The sulfurtransferase complex subunit TusB from Candidatus Lokiarchaeota poses a problem of mixed chemistry. At the site considered here, aromatic and aliphatic side chains lie among acids, amides, an arginine and exposed backbone. A binder must cover the nonpolar surface while leaving the polar groups paired or in water.

Target sequence: MGKKVLYFITSEDITGVELASEHTEEDAVTILLLQNAVYFANKTNKMVSNALDKNITIVANKEDIEVRGIKNFISDKIKLIAYDEVVDLIFANDTIINM

Starting design, a 92-residue minibinder: SMSEKELLAFIEERSKKIEENIAKIRRIAKGPVRDKASEKEMKAAFREVLKLMSEIEKEVRKSGNEELLKQAKAIFKAQMVEITNYVVEFLN

Computed backbone of the complex, before any changes:
């Protein structure tokens, strides 16, 4: 009987992704990448691969990716979401962890 | 690209709108009403903040001013923490 937990990550500090990856599998964990954190969504990032292997959902904001010009480098396993979807996601979770 | 004076005015104008939307979010979260209309209003204000932050960041990145970009990122991170705390308060 787990909770829906959103890791709300806005910086390049790796700690948020590491903590989300160590989160109990009893909870439904989502990693939301915003601002500079979208750089974590790179195809070659081992931490993203590790989180996906643990059935953690990873989403990234499409506008932040576009501003940085990195769309071609983003893993195709990561869903790109608009600002409306970001806001809806935040309201849909039980716990928000800011990183 | 914008001159430095134009960039600073661009940032100031949008920063005022960001603060206005944060104030709206705070007012709703601190108020007594928890209906669908209040939630919709909070979501719209939050979306506007995200849009304005993106507009500022885009122009600051184009300017090449690394110090200004660092300052903007720090301010936006603090504001995002503030907004998400208000959302949690509203939902509880």
């Amino acid at each position: 009987m787990g909770k829906k937990v959103l890791y709300f990550i806005t910086s390049e500090d790796i700690t948020g992704v590491e903590l989300a990856s160590e989160h109990t599998e009893e909870d439904a964990v989502t990693i939301l990448l915003l601002q500079n954190a979208v750089y974590f969504a790179n195809k070659t990032n081992k931490m993203v691969s590790n989180a996906l292997d643990k059935n953690i959902t990873i989403v990234a904001n499409k506008e932040d990716i576009e501003v940085r010009g990195i769309k071609n480098f983003i893993s195709d396993k990561i869903k790109l979401i608009a600002y409306d979807e970001v806001v809806d996601l935040i309201f849909a979770n039980d716990t928000i962890i800011n990183m | 690209s914008m001159s430095e004076k134009e960039l600073l005015a661009f940032i100031e104008e949008r920063s005022k709108k960001i603060e206005e939307n944060i104030a709206k979010i705070r007012r709703i979260a601190k108020g007594p009403v928890r209906d669908k209309a209040s939630e919709k209003e909070m979501k719209a204000a939050f979306r506007e903040v995200l849009k304005l932050m993106s507009e500022i960041e885009k122009e600051v990145r184009k300017s090449g001013n690394e110090e200004l970009l660092k300052q903007a990122k720090a301010i936006f991170k603090a504001q995002m923490v503030e907004i998400t705390n208000y959302v949690v308060e509203f939902l509880n």

All structures and outcomes below were predicted by computation, and none was checked by experiment. The binder met TusB with its second and third helices. Each variant was made from the current lead, the best design up to that point, and every edit refers to the binder.

## Variant 1: S54V and M80H

S54V with M80H was predicted to be affinity-neutral. In helix 2, valine gave up serine's hydrogen bond to target Tyr83 but kept the packing and reached Glu63. In helix 3, histidine retained methionine's contact with target Phe8 and added Thr10 and Gln35. Gains may have offset the loss, and the starting design remained the lead.

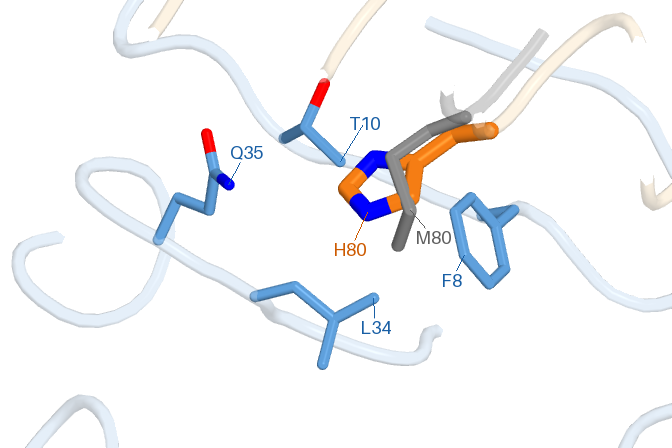
M80H is shown with the old side chain in gray, the new in orange, and target Phe8, Thr10, Leu34 and Gln35 in blue. In every panel, a dashed line is a polar contact in that particular model; a bond that most other predictions lack is treated as absent in the text.

## Variant 2: S54H and V88Q

Against the current lead, S54H with V88Q won on predicted binding. Histidine preserved the hydrogen bond to target Tyr83 while spreading onto Glu63 and Val67. In helix 3, glutamine replaced valine's packing against target Ile96 with hydrogen bonds to the backbone of Asp94 and Ile96. Either edit could account for the gain, and both were carried forward.

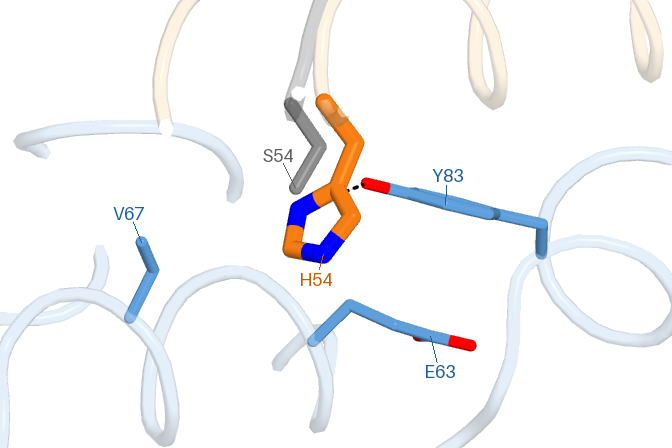
S54H is shown beside target Glu63, Val67 and Tyr83.

## Variant 3: F46A and R61L

With F46A and R61L present in helix 2, the binder's hold was expected to stay about level. Alanine kept phenylalanine's contact with target Val87 but lost Ile90. Leucine lay against target Val67, whereas arginine had crowded the like-charged Arg68. Relief of repulsion may have balanced lost packing, and neither edit was kept.

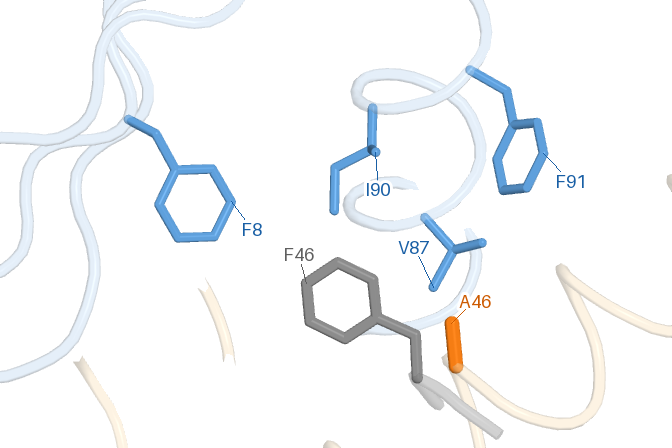
F46A is shown among target Phe8, Val87, Ile90 and Phe91.

## Variant 4: K73Y

In the K73Y variant, modelled binding was stronger than in the current lead. The helix 3 lysine had only grazed target Asn36, whereas tyrosine rested against it and hydrogen-bonded to Arg68. The benefit could reflect these contacts or the removal of a positive charge near that arginine. K73Y joined the lead.

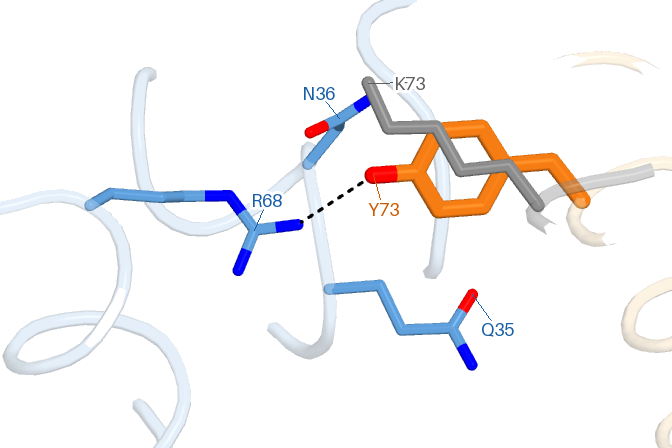
K73Y is shown with target Gln35, Asn36 and Arg68.

## Variant 5: E57R and K77E

E57R with K77E was computed to be strongly unfavorable. In helix 2, Arg57 exchanged glutamate's salt bridge to target Arg68 for one to Asp64. In helix 3, Glu77 bonded to target Thr10 but lost lysine's hydrogen bonds to Asn98 and the Met99 backbone. Met99 ends the target chain, so its carboxylate may have repelled the new acid. Both edits were dropped.

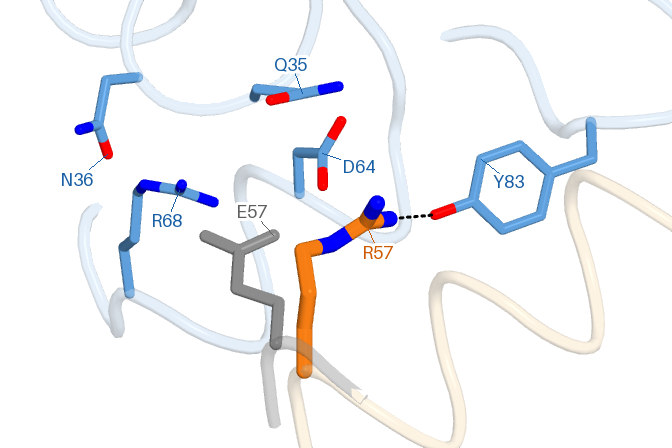
E57R is shown near target Asp64, Arg68 and Tyr83.

## Variant 6: E57F and F76L

The prediction for E57F with F76L was reduced affinity. Phe57 leaned on target Gln35 but could not replace glutamate's salt bridge to Arg68. In helix 3, Leu76 lost phenylalanine's marginal contact with target Gln35. The missing ion pair was a plausible cause, though not an isolated one, and the lead stood.

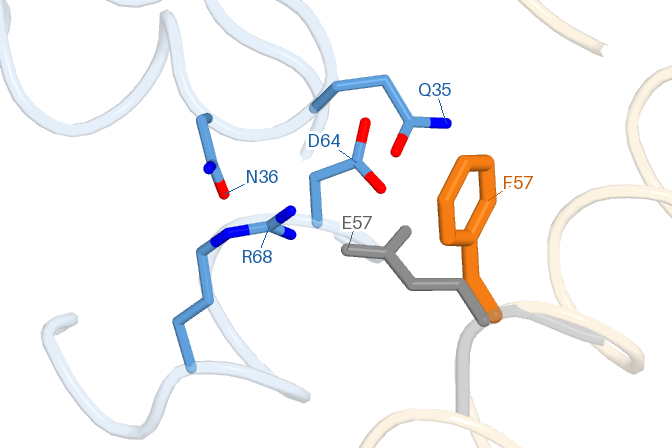
E57F is shown with target Gln35, Asn36, Asp64 and Arg68.

## Variant 7: E39D and F76L

Set against the current lead, E39D with F76L lost on predicted binding and was discarded. In helix 2, the shorter aspartate no longer reached target Phe91, while Leu76, like phenylalanine, merely brushed target Gln35. Lost cover on Phe91 may have mattered, but F76L, shared with the previous variant, was also suspect.

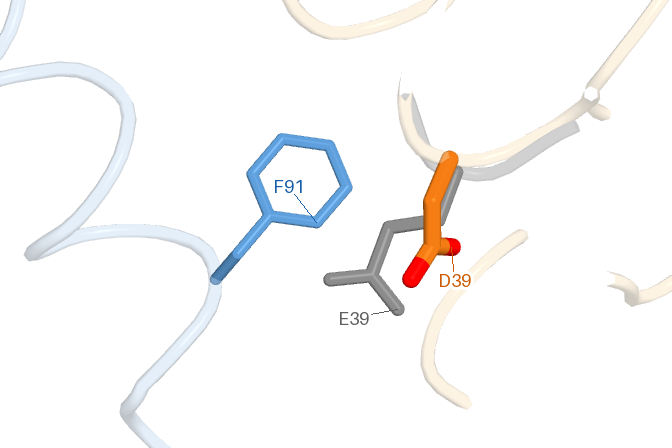
E39D is shown beside target Phe91.

## Variant 8: R61Y and K77N

Given R61Y and K77N, the binder's grip was expected to loosen. Tyr61 removed a positive charge near target Arg68 but scarcely met Tyr39. Asn77 bonded to target Thr10 in place of Asn98 and the Met99 backbone, again suggesting that lysine's reach and charge suited the target's terminus. The lead was unchanged.

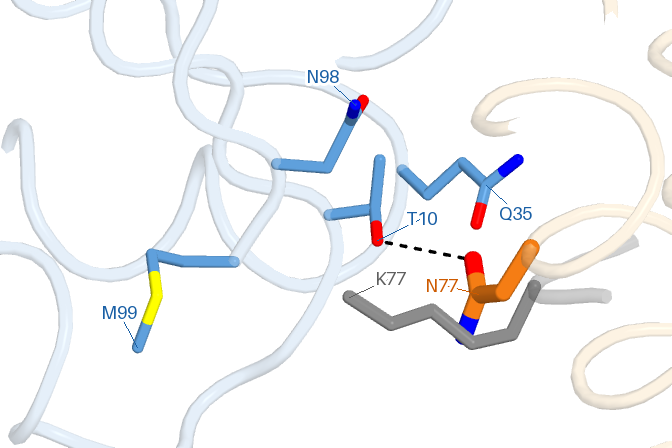
K77N is shown with target Thr10, Gln35, Asn98 and Met99.

## Variant 9: K43R and L91A

In the variant carrying K43R and L91A, computed binding was about as strong as in the current lead. In helix 2, arginine reproduced lysine's contacts with target Val87 and Phe91 and its salt bridge to Asp88. At the end of helix 3, alanine gave up leucine's contact with target Phe91, apparently at little cost. Neither edit was adopted.

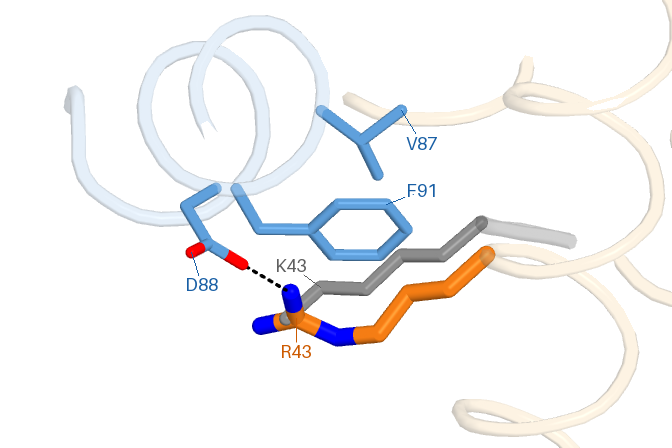
K43R is shown against target Val87, Asp88 and Phe91.

## Variant 10: L50N and K77Q

L50N with K77Q was modelled as unfavorable and set aside. In helix 2, Asn50 kept leucine's contact with target Tyr83 but lost Val86. Gln77 traded lysine's bonds at the target's terminus for one to the Thr10 backbone. Either that trade or a polar amide on nonpolar surface could explain the decline.

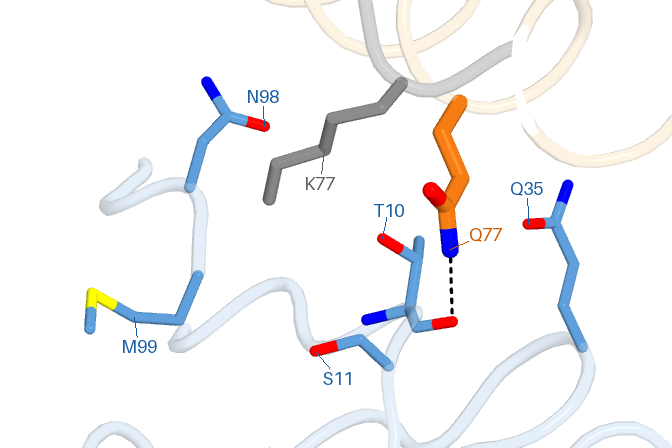
K77Q is shown near target Thr10, Ser11, Asn98 and Met99.

## Variant 11: L50V and L91M

L50V with L91M was predicted to be sharply affinity-reducing, and the lead stood. Methionine preserved the contact with target Phe91, but Val50 touched target Tyr83 without reaching Val86. Binder His54 and Lys58 also parted from target Val67. A short, β-branched residue may have seated helix 2 poorly, although the contacts did not explain the size of the loss.

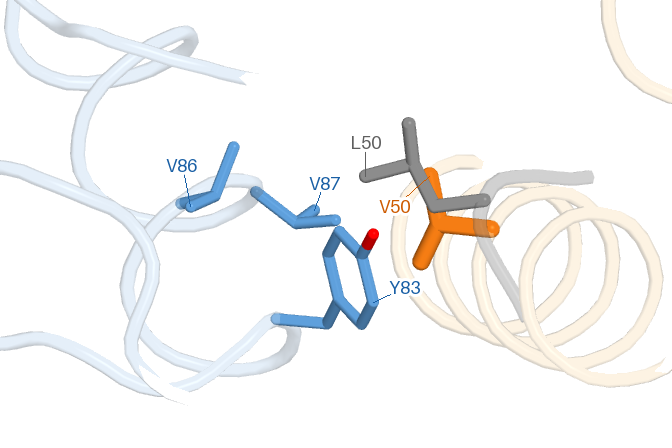
L50V is shown with target Tyr83, Val86 and Val87.

## Variant 12: H54N and Y73N

H54N with Y73N roughly tied the current lead on predicted binding and was not kept. Asn54 still bonded to target Tyr83 but lost Glu63 and Val67, while Asn73 only skirted tyrosine's target partners, Asn36 and Arg68. Neither ring seemed essential, so the earlier gain from K73Y may have owed much to removing lysine.

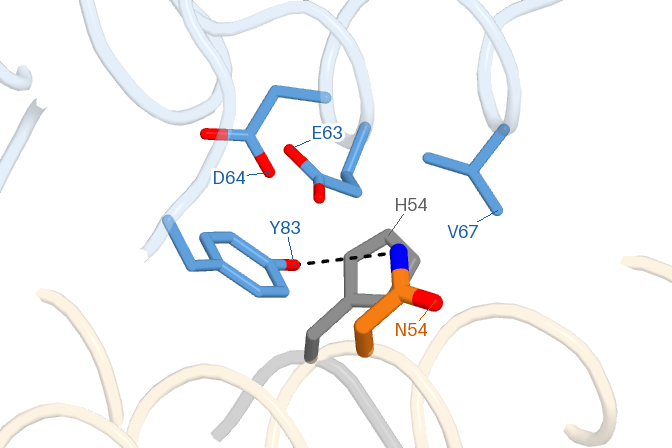
H54N is shown among target Glu63, Asp64, Val67 and Tyr83.

## Variant 13: E39G and K51Y

With E39G and K51Y in helix 2, the modelled hold was essentially unchanged, and the lead stayed. Glycine surrendered most of glutamate's contact with target Phe91, and Tyr51, like lysine, hardly met target Tyr83. This tolerance at position 39 pointed toward F76L as the liability in variant 7, without clearing aspartate.

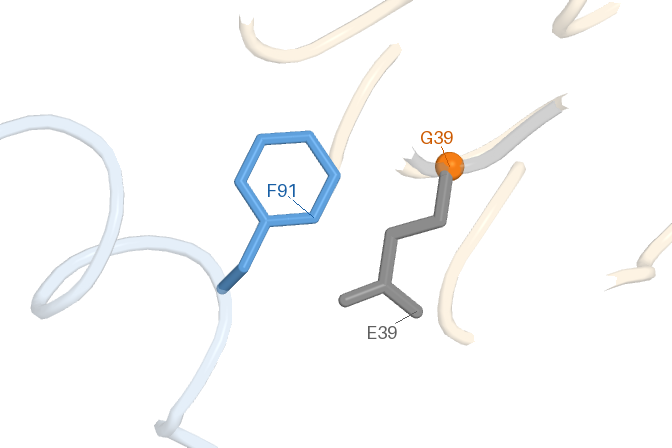
E39G is shown next to target Phe91.

## Variant 14: F46L and R47T

In the variant combining F46L and R47T, the predicted association was stronger than in the current lead. Leucine maintained phenylalanine's contacts with target Val87 and Ile90. Next to it in helix 2, threonine gave up arginine's salt bridge to target Asp84 and settled against Tyr83, as did binder Lys51. Smaller side chains may have let the helix sit better, even as binder Tyr73 shifted from target Asn36 and Arg68 to Gln35. Both edits were carried forward.

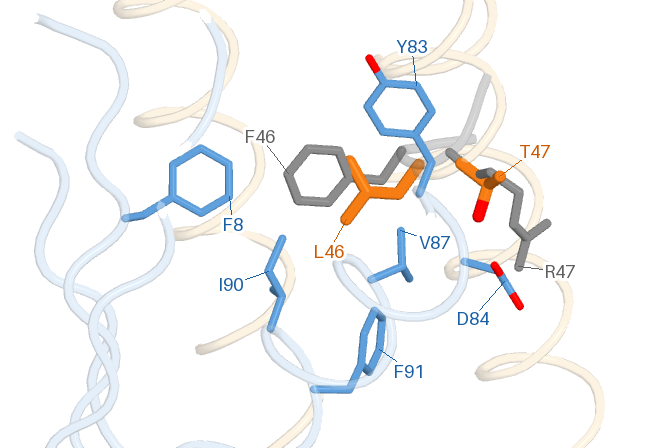
F46L and R47T are shown with target Tyr83, Asp84, Val87 and Ile90.

## Variant 15: K43V and T47I

K43V with T47I had no clear effect on computed binding, leaving the lead in place. Val43 kept contact with target Val87 and Phe91 but lost the Asp88 salt bridge. Ile47 met target Asp84 and Val87 instead of Tyr83. Either the bridge contributed little or new packing compensated.

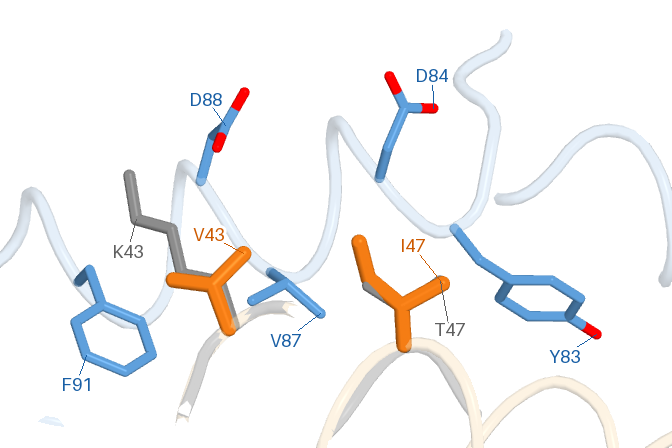
K43V and T47I are shown with target Tyr83, Asp84, Val87, Asp88 and Phe91.

## Variant 16: V87I

V87I was affinity-neutral by prediction and was not retained. In helix 3, isoleucine lay against target Ile90 and Phe91 just as valine had, so its extra carbon apparently added little.

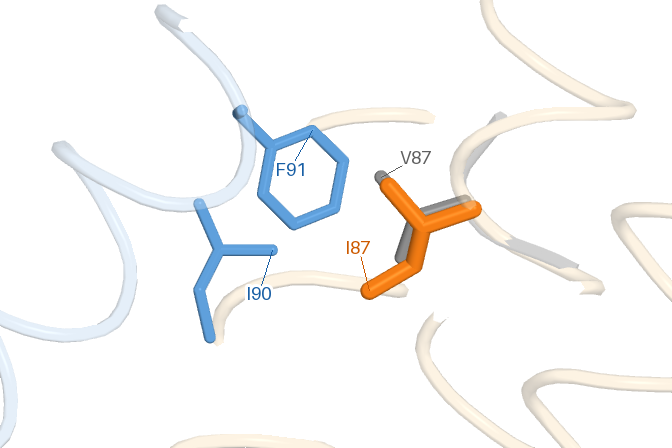
V87I is shown beside target Ile90 and Phe91.

## What the target asked of a binder

The best design overall was variant 14, which carried F46L, R47T, S54H, K73Y and V88Q. It ranked far above the start in predicted binding, and its interface was modelled with confidence.

Final sequence: SMSEKELLAFIEERSKKIEENIAKIRRIAKGPVRDKASEKEMKAALTEVLKLMHEIEKEVRKSGNEELLKQAYAIFKAQMVEITNYVQEFLN

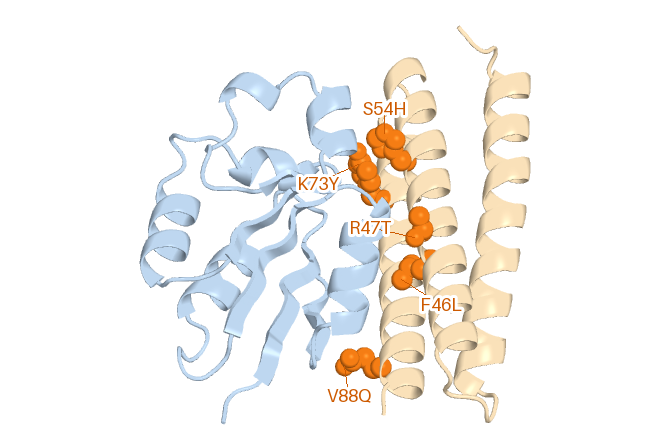
The final complex is shown with the target in pale blue, the binder in pale orange, and side chains that differ from the start as orange spheres.

The predictions favored a nonpolar center over target Tyr83, Val86, Val87, Ile90 and Phe91. On the binder, this meant leucine at 50, leucine at 46 paired with threonine or isoleucine at 47, and valine or isoleucine at 87. Around that center they favored polar partners: binder Glu57 for target Arg68, Lys77 for the target's terminus, histidine or asparagine at 54 for target Tyr83, and Gln88 for the target backbone at Asp94. A neutral residue at binder position 73 appeared preferable to lysine, while positions 39, 43 and 91 tolerated some smaller side chains.

The predictions argued against shortening binder Leu50, replacing Lys77 or Glu57, and introducing F76L. Each was tried only alongside another edit, so these cautions rest on recurring patterns rather than isolated effects.